Refining a minibinder against an enterococcal N-acetyltransferase domain

The starting design was a helical minibinder of 68 residues, resting with its first and third helices against an N-acetyltransferase domain-containing protein from Enterococcus. All structures were computed rather than measured, as was every verdict on whether a mutation strengthened, weakened or maintained binding.

Target sequence: MKNVEITRIAISEAKKLQAISIEIFKDTFEQYNSEEIMTAYLKEAYEINKLIQELQNKNTEFYWALLADQVVGYLKLNVGQAQTEAMGEKFLEIERIYIRSFFQNMGIGSKLIEFAVQKAREKQKQKIWLGVWAQNFSALNFYKKHEFSHYGQHVFYVGEDPQIDYMFVKQI

Starting binder: MTRKEALRLLRRYYARFVAAKSADEREAAIASVKRLYRRIIEEGASDDLRRYIAAAIVLMEEYNEEQQ

The binder's third helix laid Tyr52, Ala55, Ala56 and Leu59 along a largely hydrophobic surface around the target's Phe102 and Phe103. From the first helix, Leu10 and Tyr14 also met Phe102. To one side, the binder's Arg3 and Asp48 formed salt bridges with the target's Glu23 and Arg100, respectively. Each step tested one binder mutation in the best design so far, called the incumbent.

In the first step, the model indicated severely impaired binding with asparagine in place of Leu59. The leucine had lain among the target's Met1, Leu67, Phe103 and Met106, and the variant could not be placed reliably. A small polar amide was probably a poor match for these nonpolar neighbours.

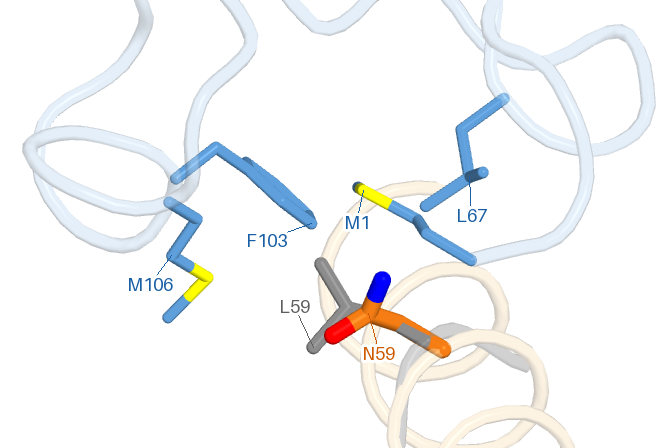
Asparagine in place of Leu59, laid onto the earlier pose, with the old side chain gray, the new one orange and the target's Met1, Leu67, Phe103 and Met106 blue. The close-ups each come from a single predicted structure, whose polar contacts are dashed; a bond that most other predictions lack is treated as absent in the text.

With glutamine in place of Tyr52, the binder was predicted to bind less strongly than the incumbent. Tyrosine had rested against the target's Arg100, Phe102 and Phe103 while hydrogen bonding to Ser101 and the backbone of Phe102. The variant's position was uncertain, but glutamine presumably could not replace the broad aromatic face, even though it can form hydrogen bonds.

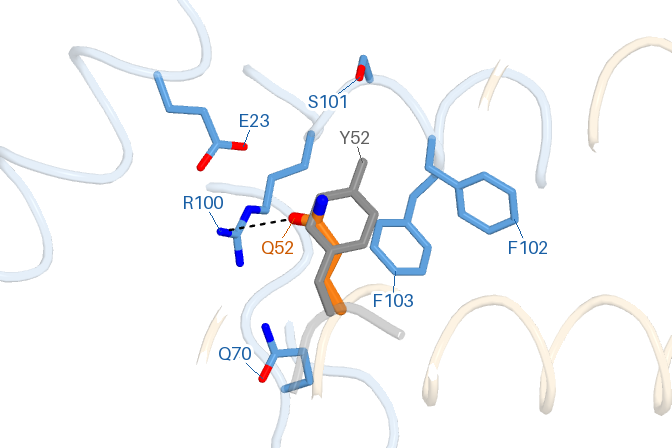
Glutamine in place of Tyr52, with the target's Glu23, Gln70 and Arg100 through Phe103.

Once isoleucine stood in place of Leu10, binding was expected to fall sharply. Leucine had touched the target's Phe102, and no dependable arrangement emerged for the variant. Since the two residues are isomers, shape was a likelier cause than hydrophobicity: isoleucine branches nearer the backbone.

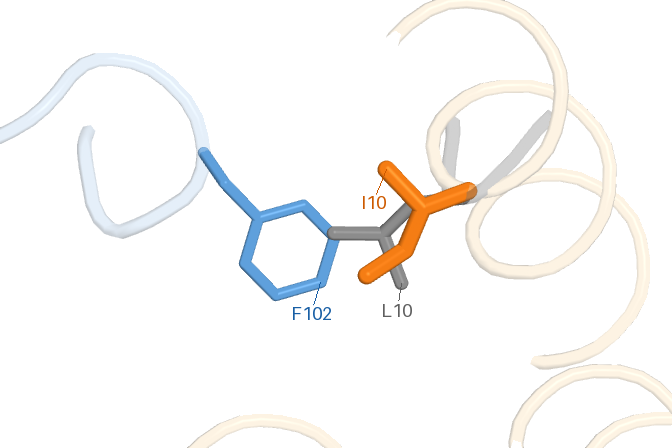
Isoleucine in place of Leu10, laid onto the earlier pose beside the target's Phe102.

Should lysine be adopted in place of Arg3, the model suggested, the target would be held about equally tightly. Lysine kept the salt bridge to the target's Glu23 and likewise lay near the positive Arg100. Either long, basic side chain apparently served, and the incumbent stayed.

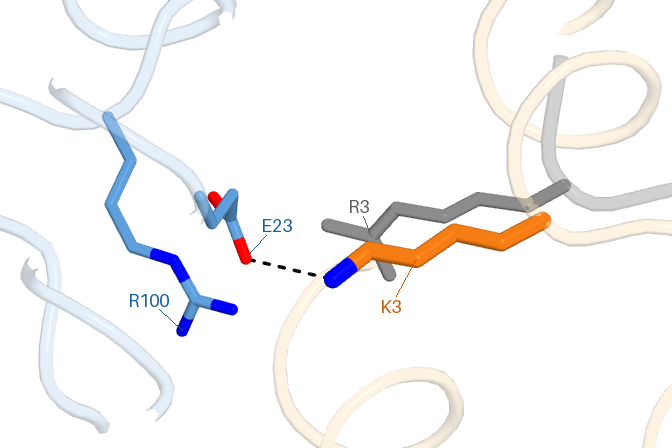
Lysine in place of Arg3, with the target's Glu23 and Arg100.

The calculation for tyrosine in place of Arg3 pointed to impaired binding. A neutral ring could not form the salt bridge to the target's Glu23, and the variant's placement was doubtful. Taken with the lysine result, this suggested that positive charge was useful here.

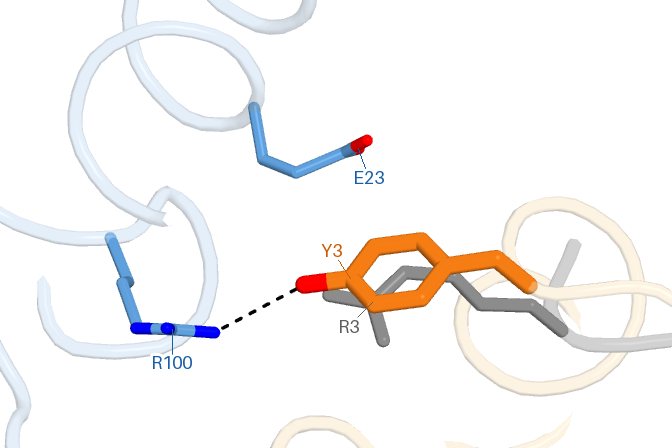
Tyrosine in place of Arg3, with the target's Glu23 and Arg100.

A binder with tryptophan in place of Tyr14 was predicted to bind about as strongly as the incumbent. The larger ring still met the target's Phe102 and Met106, although the binder's Ala56 lost touch with Phe103. There seemed to be room for it but no benefit, and tyrosine remained.

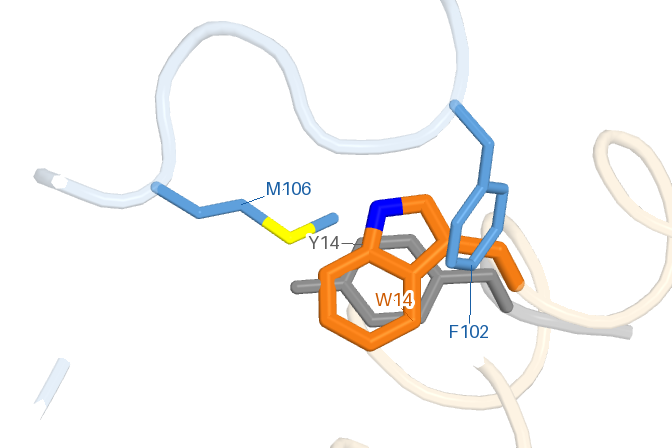
Tryptophan in place of Tyr14, with the target's Phe102 and Met106.

With isoleucine in place of Ala56, expected binding dropped steeply. Alanine had sat against the target's Phe102 and Phe103, and the model found no convincing fit for the variant. Where a methyl group already reaches the target, a branched side chain may simply push the surfaces apart.

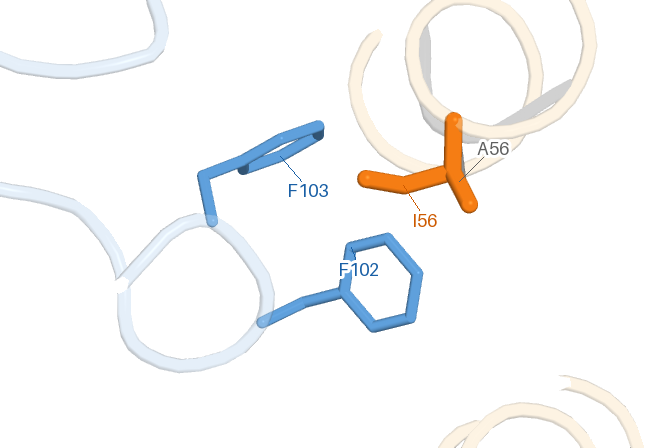
Isoleucine in place of Ala56, laid onto the earlier pose beside the target's Phe102 and Phe103.

Arginine in place of Leu59 was predicted to loosen the hold on the target. The variant had no well-defined position from which to read contacts. Like asparagine, arginine probably brought too polar a group to the target's Met1, Leu67, Phe103 and Met106.

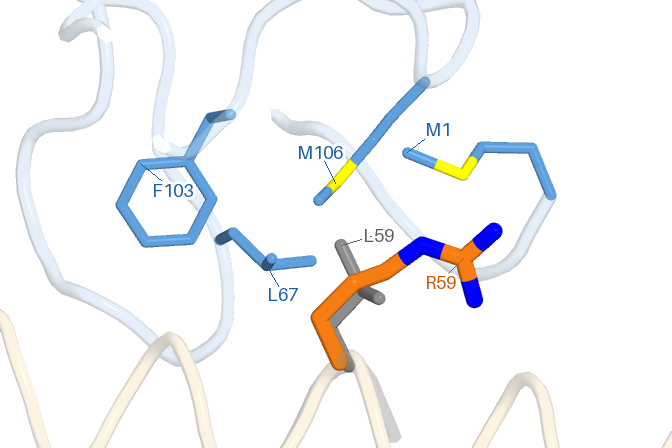
Arginine in place of Leu59, with the target's Met1, Leu67, Phe103 and Met106.

The model also reported on arginine in place of Val58, for which it indicated impaired binding. Valine had made a nonpolar contact with Ala68 in a target loop. How the variant sat was unclear, though a long, charged side chain may have suited that spot less well than a compact hydrophobic one.

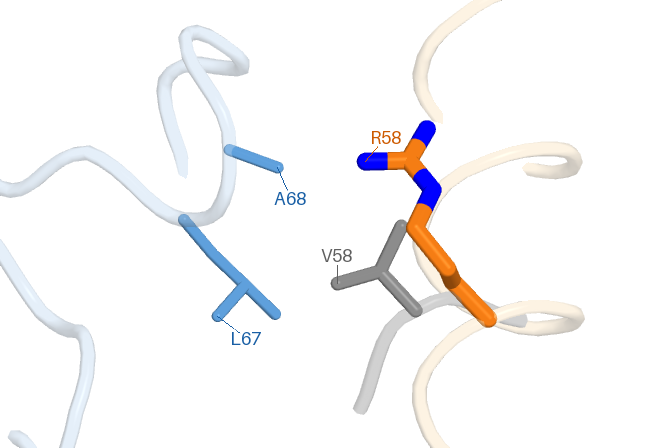
Arginine in place of Val58, with the target's Leu67 and Ala68.

With tyrosine in place of Leu59, the binder was predicted to bind more strongly, and this variant became the incumbent. The ring kept contact with the target's Met1 and Met106 but gave up Leu67 and Phe103, so the gain did not come from reaching more residues. Aromatic rings often associate favorably with methionine, which may explain it, and tyrosine preserved the largely nonpolar surface that asparagine and arginine lacked.

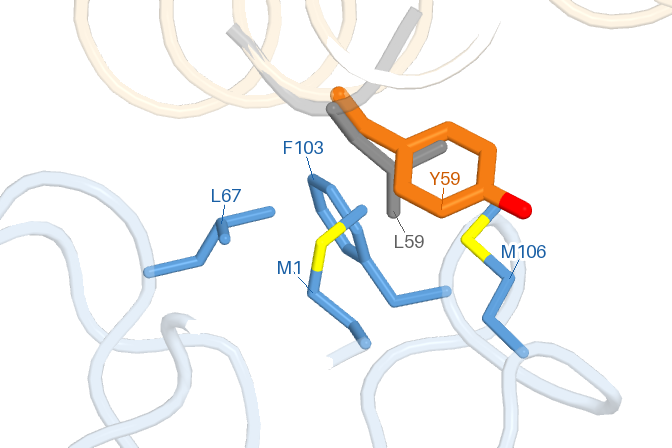
Tyrosine in place of Leu59, with the target's Met1, Leu67, Phe103 and Met106.

Once aspartate was put in place of Glu62, binding was expected to stay roughly level. In the incumbent, glutamate leaned on the target's Asn3 and hydrogen bonded to it. The shorter acid kept only the hydrogen bond, at no evident cost, and was not carried forward.

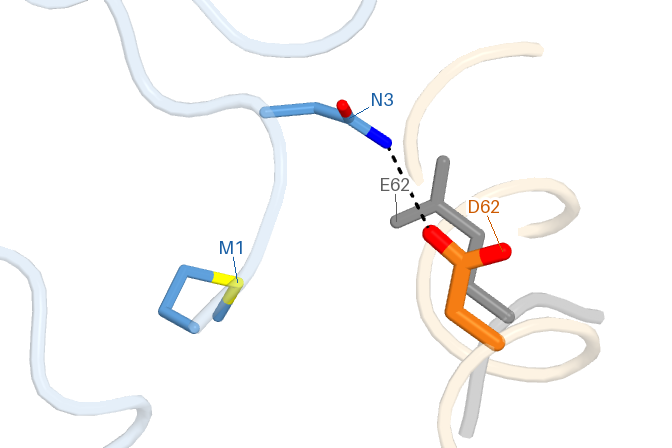
Aspartate in place of Glu62, with the target's Met1 and Asn3.

Were methionine adopted in place of Tyr14, the computed grip on the target would be much weaker. Tyrosine had covered the target's Phe102 and Met106, whereas the variant settled into no trustworthy orientation. Because tryptophan had been tolerated, the position appeared to need a flat, rigid ring more than hydrophobicity alone.

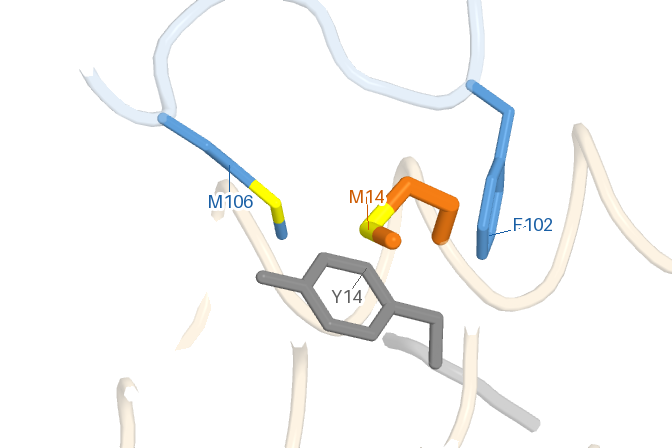
Methionine in place of Tyr14, with the target's Phe102 and Met106.

For lysine in place of Val18, the model indicated improved binding, and the mutation joined Tyr59 in the incumbent. Neither residue made lasting contact with the target, so the contacts did not explain the gain. An effect on the binder itself was possible, since lysine favors a helix more than valine does.

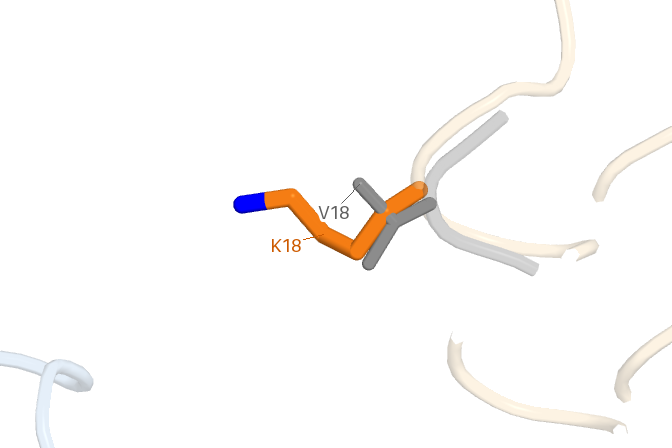
Lysine in place of Val18, with no target residue close enough to be drawn.

The variant with asparagine in place of Arg11 was predicted to bind about as strongly as the incumbent. Arginine had been hydrogen bonding to the target's Ser101, while asparagine only grazed Phe102. That bond seemed dispensable, but with nothing gained, arginine stayed.

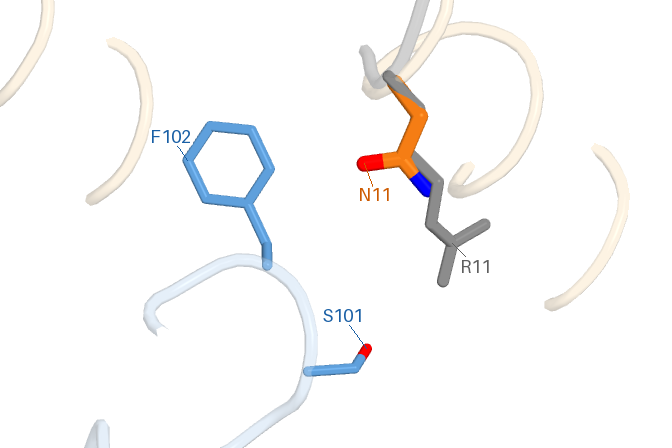
Asparagine in place of Arg11, with the target's Ser101 and Phe102.

With leucine in place of Glu62, binding was expected to increase, and the variant became the incumbent. By this stage glutamate only brushed the target's Met1 and Asn3, whereas leucine settled against Asn3. Elsewhere, the binder's Arg3 gained a salt bridge to Asp27, its Asp48 met Glu23, and its Tyr52 gained a hydrogen bond to the backbone of Ser101. Its Arg11 lost the bond to Ser101, and its Ala56 parted from Phe103. As exchanging one acid for another had changed little, the benefit may have come from an uncharged side chain here, together with a small reseating of the binder.

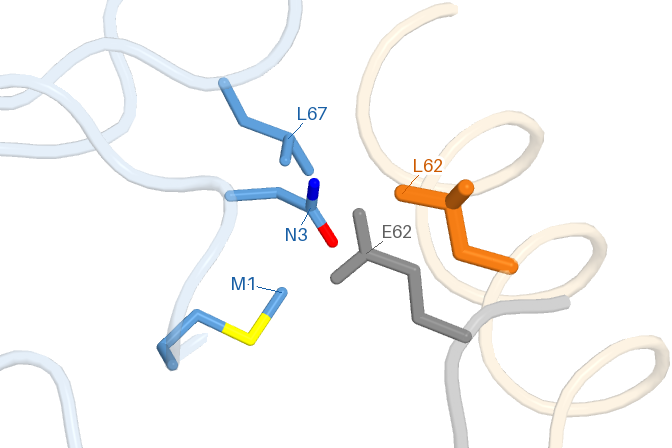
Leucine in place of Glu62, with the target's Met1, Asn3 and Leu67.

Valine in place of Ala55 was predicted to weaken the hold on the target greatly. It retained alanine's contacts with the target's Gln70 and Phe103 and also reached Leu67. The binder's Arg11 regained its bond to Ser101, but its Val58 lost Leu67 and its Asp48 lost Glu23. The extra bulk probably shifted the third helix, a reminder that an added contact need not mean a better fit.

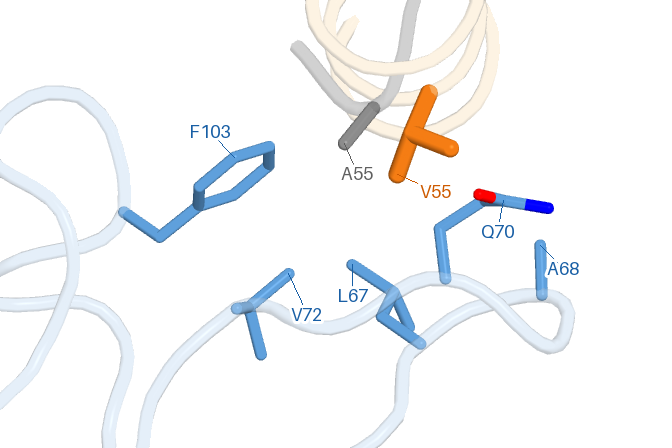
Valine in place of Ala55, with the target's Leu67, Ala68, Gln70, Val72 and Phe103.

The model indicated essentially unaltered binding for threonine in place of Lys4. Lysine had only skimmed the target's Glu30, and threonine made no persistent contact. The position seemed peripheral, and the incumbent was retained.

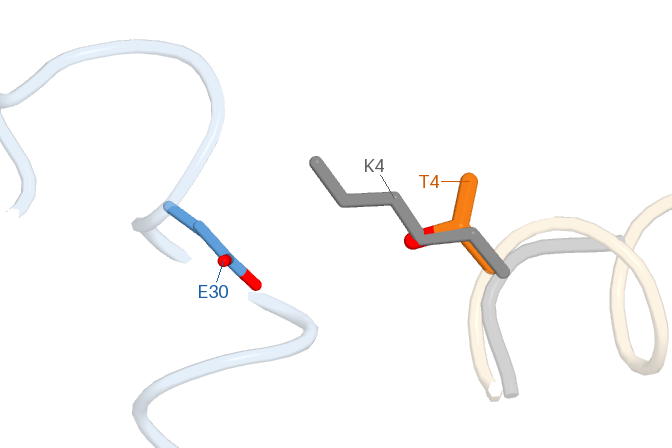
Threonine in place of Lys4, with the target's Glu30.

The best design overall thus carried Lys18, Tyr59 and Leu62. Its interface was modelled with confidence, and its predicted binding was far better than that of the starting design. In this complex, the binder's Tyr59 and Met60 also touched the target's Phe102.

Final binder: MTRKEALRLLRRYYARFKAAKSADEREAAIASVKRLYRRIIEEGASDDLRRYIAAAIVYMELYNEEQQ

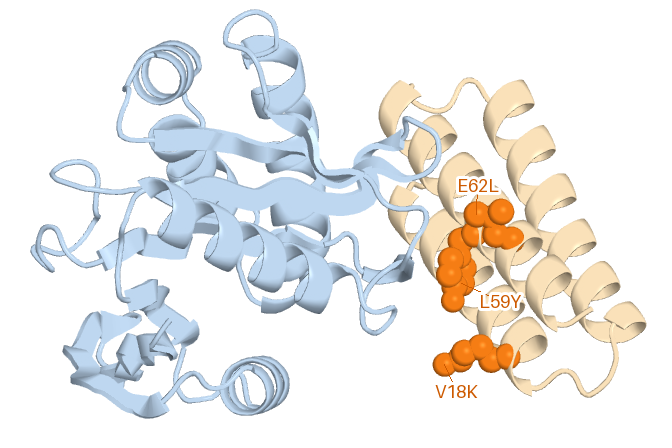
The whole final complex, with the target pale blue, the binder pale orange and the side chains that differ from the start as orange spheres.

The predictions favored a binder shaped closely around the target's Phe102 and Phe103, with Met1 and Met106 extending that hydrophobic surface. On the binder, they favored leucine at position 10, an aromatic ring at 14, tyrosine at 52 for both surface contact and hydrogen bonding, and tyrosine at 59 against the methionines. Between these large residues, positions 55 and 56 did best as alanine. Toward the edges, the preferences were a positive charge at 3 facing the target's Glu23 and Asp27, valine at 58 and leucine at 62. Lysine at 18 was favored without direct contact, while positions 4 and 11 tolerated the replacements tried. The changes to avoid, by these predictions, were branched bulk at 55 or 56, isoleucine at 10, loss of the ring at 14 or 52, loss of the charge at 3, arginine at 58, and strongly polar or charged side chains at 59.